Binder recognition at a mixed polar and nonpolar surface of PAI 1

A surface that mixes greasy side chains with charged and polar ones sets a binder two tasks: to cover the former, and to repay the latter for the water they lose. Protease synthase and sporulation negative regulatory protein PAI 1, from Bacillales, offers such a site, spread over helices, strands and loops. The binder is a helical miniprotein of 64 residues.

Target sequence: MLLVVRKMEKDDVRNVREIAINSWENTYKSIIPEIIQRDFLDMAYNEVVLKNRLENSPFYIAELDGELIGFANFSNVKMDGAVELSAIYMKPGFESRGVGTMLLNRGIEELKPKRIYVSVETENTSGMNFYKARNFKFESEYDDNFNGHILKTTRLFLEQ

Starting binder: MTVKEFIRKLLKESPSFYPMLEYADDDMQVYLVLVHFLKKAGIEVPEKEKLIKLFKEVMEELQQ

Folding the sequences together gives this model.
Amino acid sequence: MLLVVRKMEKDDVRNVREIAINSWENTYKSIIPEIIQRDFLDMAYNEVVLKNRLENSPFYIAELDGELIGFANFSNVKMDGAVELSAIYMKPGFESRGVGTMLLNRGIEELKPKRIYVSVETENTSGMNFYKARNFKFESEYDDNFNGHILKTTRLFLEQ
Amino acid sequence: MTVKEFIRKLLKESPSFYPMLEYADDDMQVYLVLVHFLKKAGIEVPEKEKLIKLFKEVMEELQQ
Repeated sequence: MLLVVRKMEKDDVRNVREIAINSWENTYKSIIPEIIQRDFLDMAYNEVVLKNRLENSPFYIAELDGELIGFANFSNVKMDGAVELSAIYMKPGFESRGVGTMLLNRGIEELKPKRIYVSVETENTSGMNFYKARNFKFESEYDDNFNGHILKTTRLFLEQ
Repeated sequence: MTVKEFIRKLLKESPSFYPMLEYADDDMQVYLVLVHFLKKAGIEVPEKEKLIKLFKEVMEELQQ
């Protein structure tokens, strides 16, 4: 069995969108109403947007025996050395296998940032545990109001 | 509501969009996100150059 992390390519767009949809449903089913999930997925993971993201930002995928099982998207490094981890998601059933760590480390090795930021829903326990296990520290917490639905969001950072 | 007022409201009500847009790697990414929300709100969408200018003005205000 061969686990590979590589840069996203145009032919991956459909598979990345599928993973995002399935991972969101699995992760946020009891946290974020389906209508709000769909609105965000339509905004951030449509094919036009994904093509723009892969062309203009660091976007990595993980494959197991040629099957796409996860991805991570980072911003480019800003002048102060900061980067945003914009997304990191695993295909349901492939969590806790070190894939997320490999994706994170690939971005760190290539971008060499001074600091990595991420925003995560506070009730997303698996996401919170993932970041804490990798030494991300608390920065702030705030409420997001999505059409009257309040989500508590935690912002974390990792110093390099 | 003006476009600028809408952008302020969006970022105030949903602070998570601030870093998402601040770390956007190009103007097209910002434009596509803002167009999505303006259309949902029924607000006429200005041309890309004007929308990006208004967005940058709001971001500058919030960084003060």

All structures here are computed, and every verdict on binding is a prediction from a modelled interface, not a measurement. Each step mutates the binder and is compared with the baseline, the best design up to that point.

Step 1. P15L+Y23Q+Q29K changes P15, which rests on target Y142 and D144; Y23, which lies against target S75, K78, A82, V83 and E84; and Q29, which grazes target N52. The variant scores far below the baseline and has no reliable placement on the target. With three simultaneous mutations, the cause cannot be assigned.

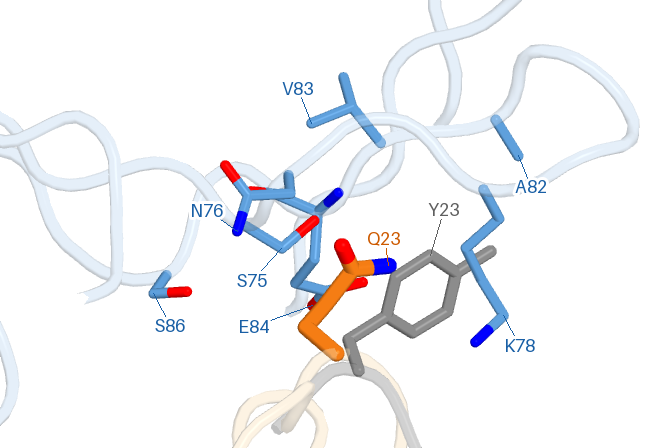
Y23Q laid onto the earlier pose near target S75, K78 and E84, with the old side chain gray, the new one orange and target residues blue. Dashes in these pictures mark polar contacts in a single prediction; the text counts only contacts that most of the models share.

Step 2. D26A removes a loop carboxylate that hydrogen-bonds to target N52 and N56. The mutation is predicted to weaken binding. Alanine still touches N56 but cannot accept hydrogen bonds from the two amides, which probably explains the loss.

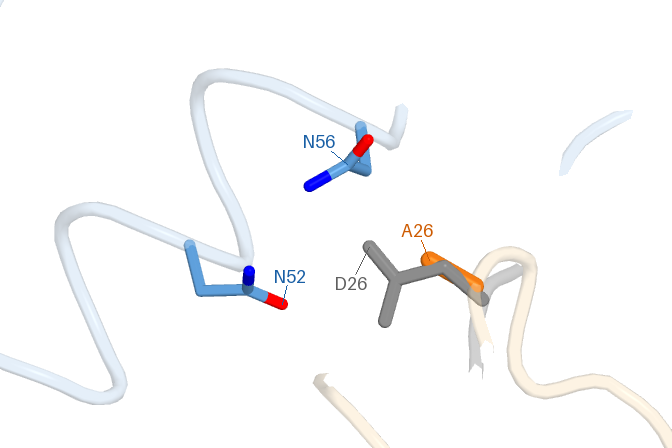
D26A beside target N52 and N56.

Step 3. S16Y+F17A alters neighbours in the second helix. S16 touches target Y142 and hydrogen-bonds to D144, while F17 leans on target F146. The modelled interface deteriorates sharply, leaving no dependable pose. Crowding at position 16 or lost nonpolar contact at 17 could each be responsible.

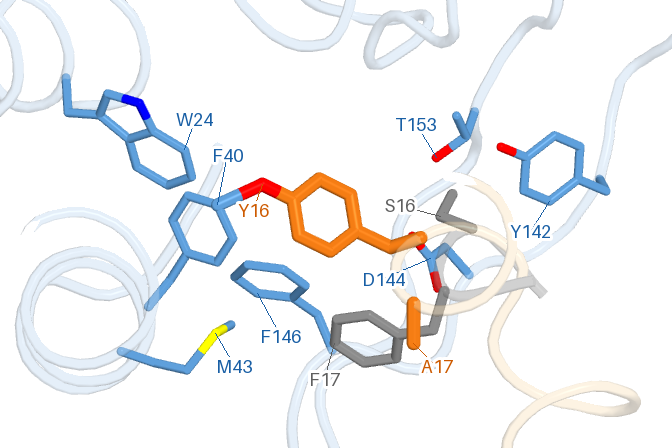
S16Y+F17A near target Y142, D144 and F146.

Step 4. Y23Q, now alone, replaces the ring lying across target S75, K78 and A82 to E84. It scores far below the baseline, again with an uncertain pose. This mutation could therefore account for step 1 by itself, although no trustworthy contacts show why glutamine suits the position so poorly.

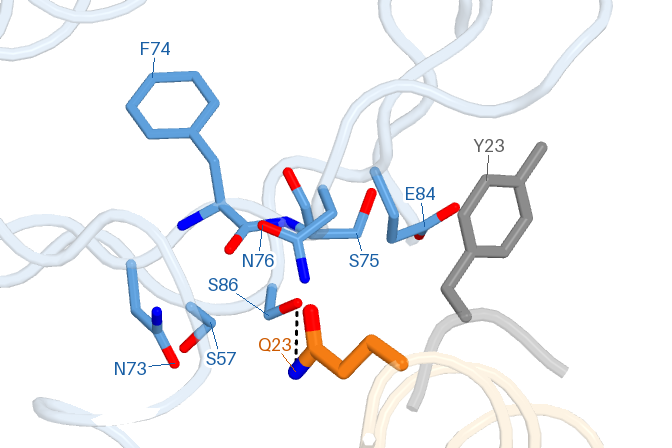
Y23Q near target S75, N76 and E84.

Step 5. P15S+E22R replaces the proline against target Y142 and D144, and a glutamate whose backbone hydrogen-bonds to target K78. Predicted binding weakens greatly, and the binder shifts. S15 makes hydrogen bonds to target D144 and N145, but binder E13 and S14 lose theirs to N145, and R22 finds no lasting partner. The new bonds appear not to compensate for the displacement.

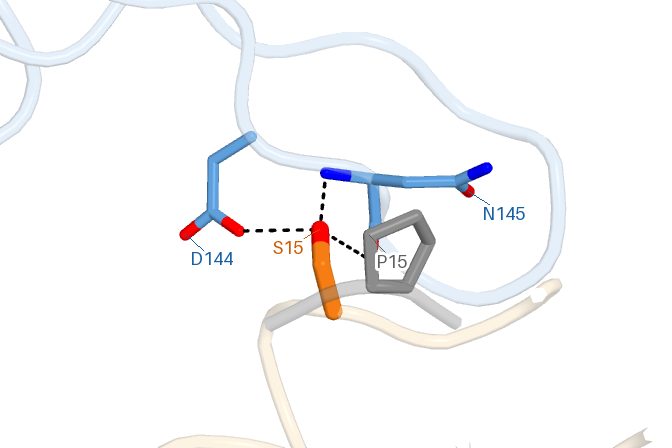
P15S by target D144 and N145, with the old binder laid onto the new pose.

Step 6. Q29Y enlarges a third-helix residue that only brushes target N52. The modelled interface improves, and the variant becomes the baseline. Y29 reaches target V49 and R53. The ring probably helps by covering the valine and lying along the arginine, surface that glutamine left unused.

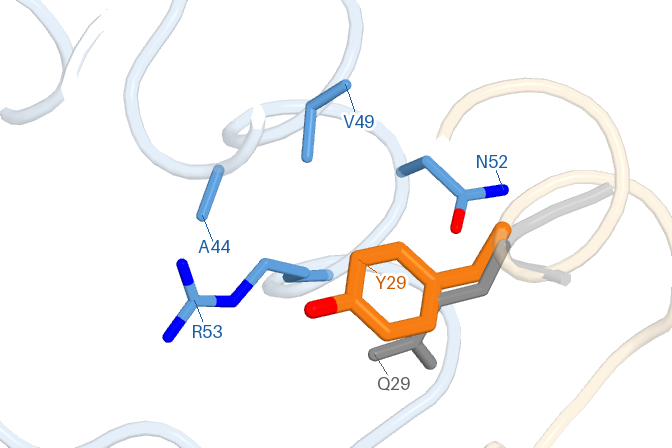
Q29Y among target V49, N52 and R53.

Step 7. F17Y+P19I+V33I changes F17, which in this baseline meets target F40, M43 and F146; P19, against target R155; and V33, against target M43. The trio scores above the baseline and is carried forward. Y17 keeps those neighbours and adds a hydrogen bond to target N147, while the isoleucines retain their predecessors' partners. The new hydroxyl is a plausible contributor, but so is fuller nonpolar packing, and neither is tested alone.

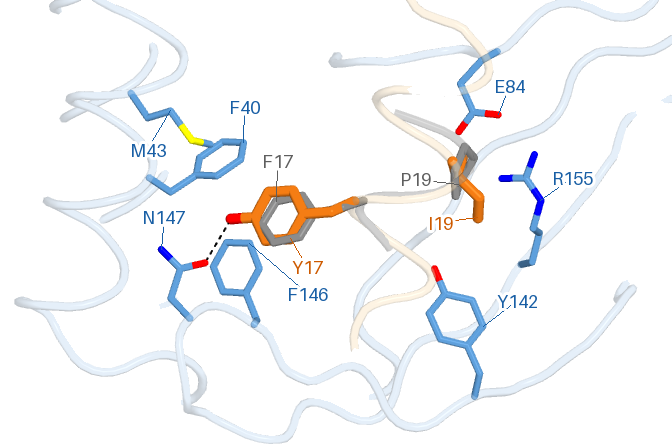
F17Y+P19I near target F40, M43, N147 and R155.

Step 8. E13Q+S16V alters E13, which hydrogen-bonds to target N145, and S16, now bonded to target Y142 and D144. The score falls far below the baseline, and the model cannot place the binder with confidence. As in step 3, the small hydroxyl side chain at 16 is gone, which suggests it matters, though E13Q may share the blame.

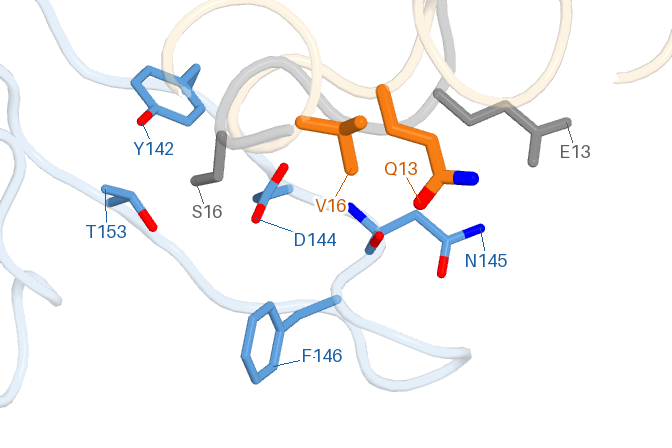
E13Q+S16V laid onto the earlier pose near target Y142, D144 and N145.

Step 9. I19R+L32K puts positive charges where I19 touches target R155 and L32 touches target V49. The pair is predicted to weaken binding severely. R19 sits close to the like charge of R155, and K32 only skims target V48 and V49. Repulsion and poorer nonpolar cover are both likely costs.

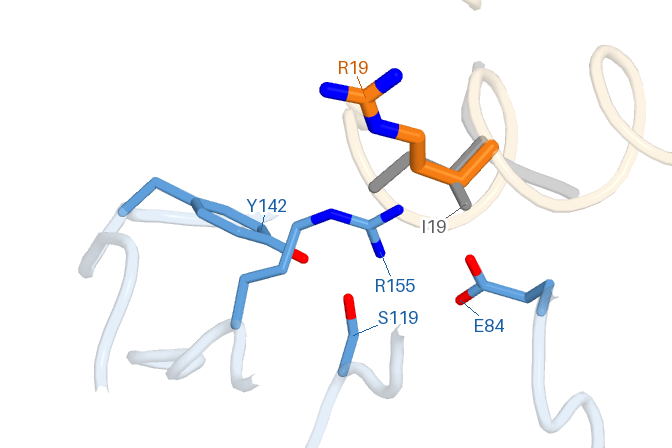
I19R near target E84 and R155.

Step 10. Y23S shrinks the side chain that contacts target S75, K78, V83 and E84. The modelled interface is essentially unchanged in score, and the baseline keeps tyrosine. Serine makes only faint contact, while binder E22 gains a salt bridge to K78 that may offset the loss. The ring is thus dispensable in this baseline, and the contacts do not explain why glutamine fared so much worse in the earlier one.

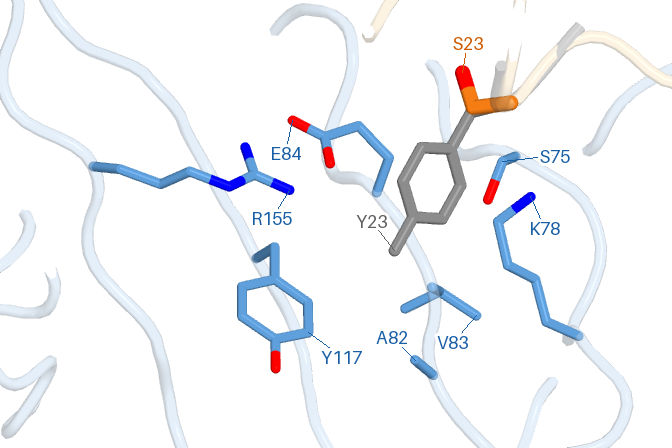
Y23S near target S75, K78 and E84.

Step 11. Y17L+Y23G+L32A trims three side chains: Y17, against target F40, M43, F146 and N147; Y23, beside target S75 and K78; and L32, against target V49. The result scores below the baseline. All three replacements are nearly out of reach of the target, and the hydrogen bond to N147 disappears. Given step 10, the losses at 17 and 32 may matter most, although glycine can also destabilize a helix.

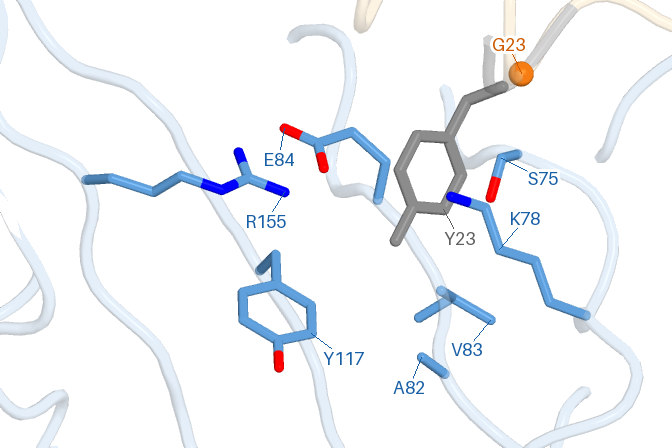
Y23G near target S75, K78 and E84.

Step 12. Y17R+D25E exchanges the tyrosine by target M43 and N147 and lengthens D25, which touches target S75 and hydrogen-bonds to N76. The modelled interface deteriorates greatly, and no credible pose emerges. Arginine may be ill suited to largely nonpolar neighbours, or glutamate may overreach N76.

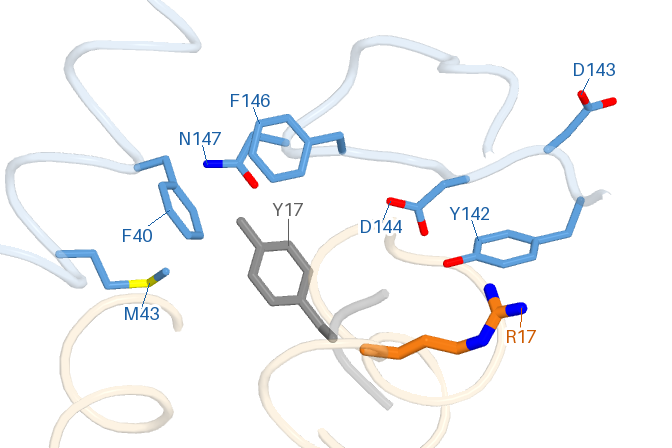
Y17R laid onto the earlier pose near target F40, M43, F146 and N147.

Step 13. F55Y adds a hydroxyl to a fourth-helix residue that makes no persistent contact with the target. The variant scores about level with the baseline and is not kept. Y55 also stays clear of the target, consistent with a position outside the interface.

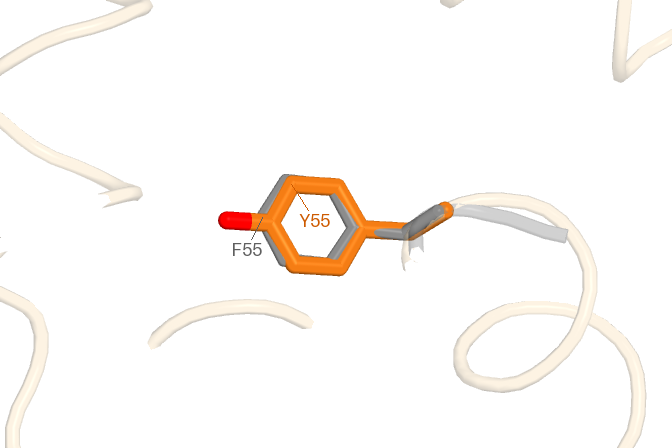
F55Y, with no target residue close enough to be drawn.

Step 14. H36Y+F37R changes two residues that touch target M43, with H36 also hydrogen-bonded to target D39. Together they are predicted to strengthen binding, and the baseline takes both. Y36 bonds to the side chain and backbone of D39 and rests on target D42 and M43. R37 forms a salt bridge with D39 and a hydrogen bond to target N147 while still touching M43. Pairing the acid without uncovering the methionine seems to outweigh binder Y17's lost contacts with target F40 and F146, but the credit cannot be divided between the mutations.

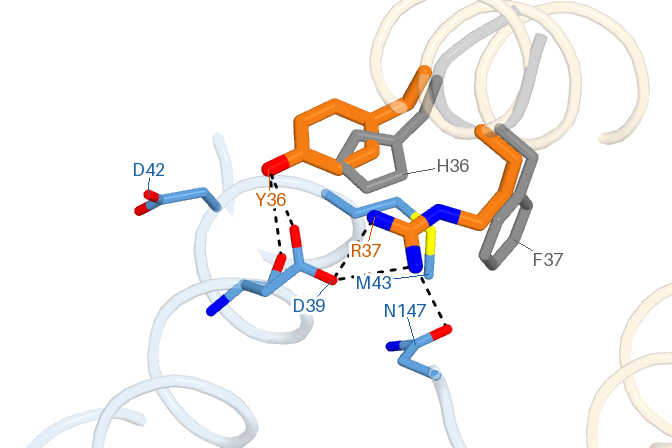
H36Y+F37R around target D39, D42, M43 and N147.

Step 15. Y17M+Y23D+Y29Q removes three tyrosines: Y17 by target M43 and N147, Y23 by target K78 and E84, and Y29 by target V49 and R53. The modelled interface deteriorates. M17 keeps M43 but loses N147, and D23 pairs with K78 at the price of approaching the like-charged E84. Q29 hydrogen-bonds to target N52 but gives up the contacts gained in step 6. Each change has a plausible cost.

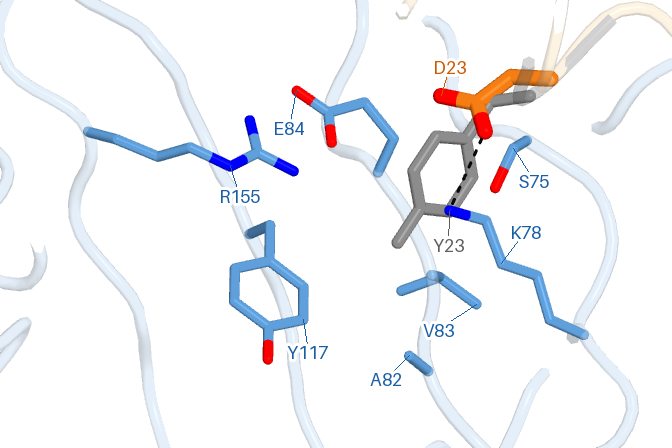
Y23D near target K78 and E84.

Step 16. I33F places a ring where isoleucine meets target M43. It scores below the baseline. F33 still touches the methionine, but binder Y17 loses both M43 and its bond to target N147, regaining F40 instead. The larger side chain probably disturbs the arrangement around M43.

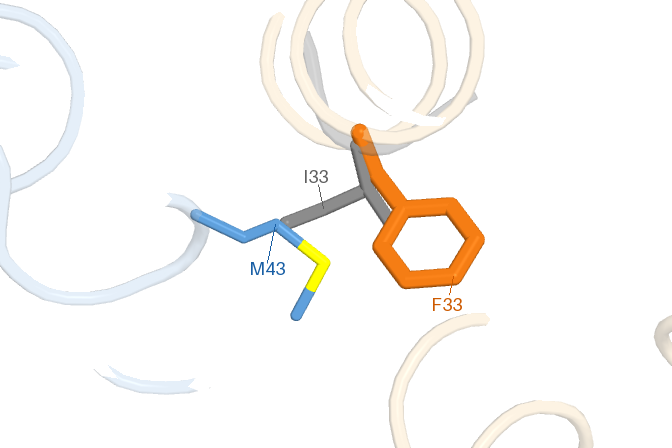
I33F beside target M43.

Step 17. M20I+L32I introduces branching next to the backbone at M20, which touches target F40, and L32, which covers target V48 and V49. Predicted binding is much weaker. I20 keeps F40, whereas I32 loses V48, and binder Y36 and R37 lose contact with target D42 and M43, respectively. Shape appears to matter as well as hydrophobicity, though these modest contact changes do not fully explain so large a drop.

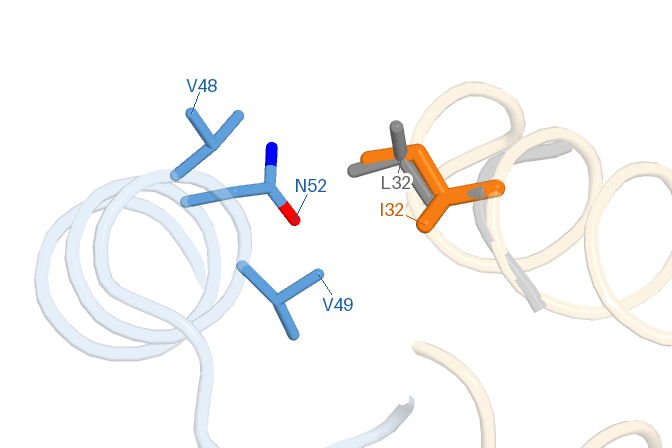
L32I near target V48, V49 and N52.

The best design is the baseline from step 14, carrying F17Y+P19I+Q29Y+V33I+H36Y+F37R. It scores far above the start, and its interface is predicted with confidence.

Final binder: MTVKEFIRKLLKESPSYYIMLEYADDDMYVYLILVYRLKKAGIEVPEKEKLIKLFKEVMEELQQ

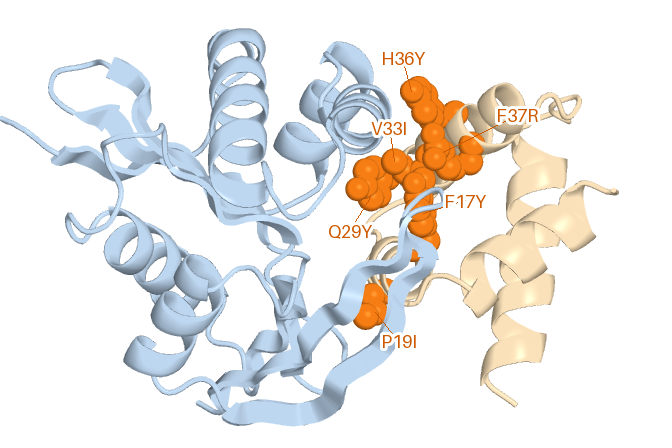
The final complex, with the target pale blue, the binder pale orange and side chains that differ from the start as orange spheres.

For this target, the predictions favor a third helix that covers nonpolar surface and supplies polar partners at its edges. That means tyrosine at binder position 29 over target V49 and R53, leucine at 32 over V48 and V49, and isoleucine rather than phenylalanine at 33 against M43. Binder Y36, R37 and K40 engage target D39, while Y17 spans target M43 and N147.

Elsewhere they favor keeping binder E13, P15 and a small S16 along target Y142 to N145, nonpolar residues at 19 and 20, and aspartates at 25 and 26 facing target N76 and N52. Position 23 accepts tyrosine or, in the one baseline tested, serine, while glutamine fares badly. Designs that place like charges beside target R155 or E84, or give up the binder's hydrogen bonds to target asparagines, generally score lower. The firmest evidence concerns positions 23, 26, 29 and 33, which are mutated singly; the other preferences are inferred from combined mutations and modelled contacts.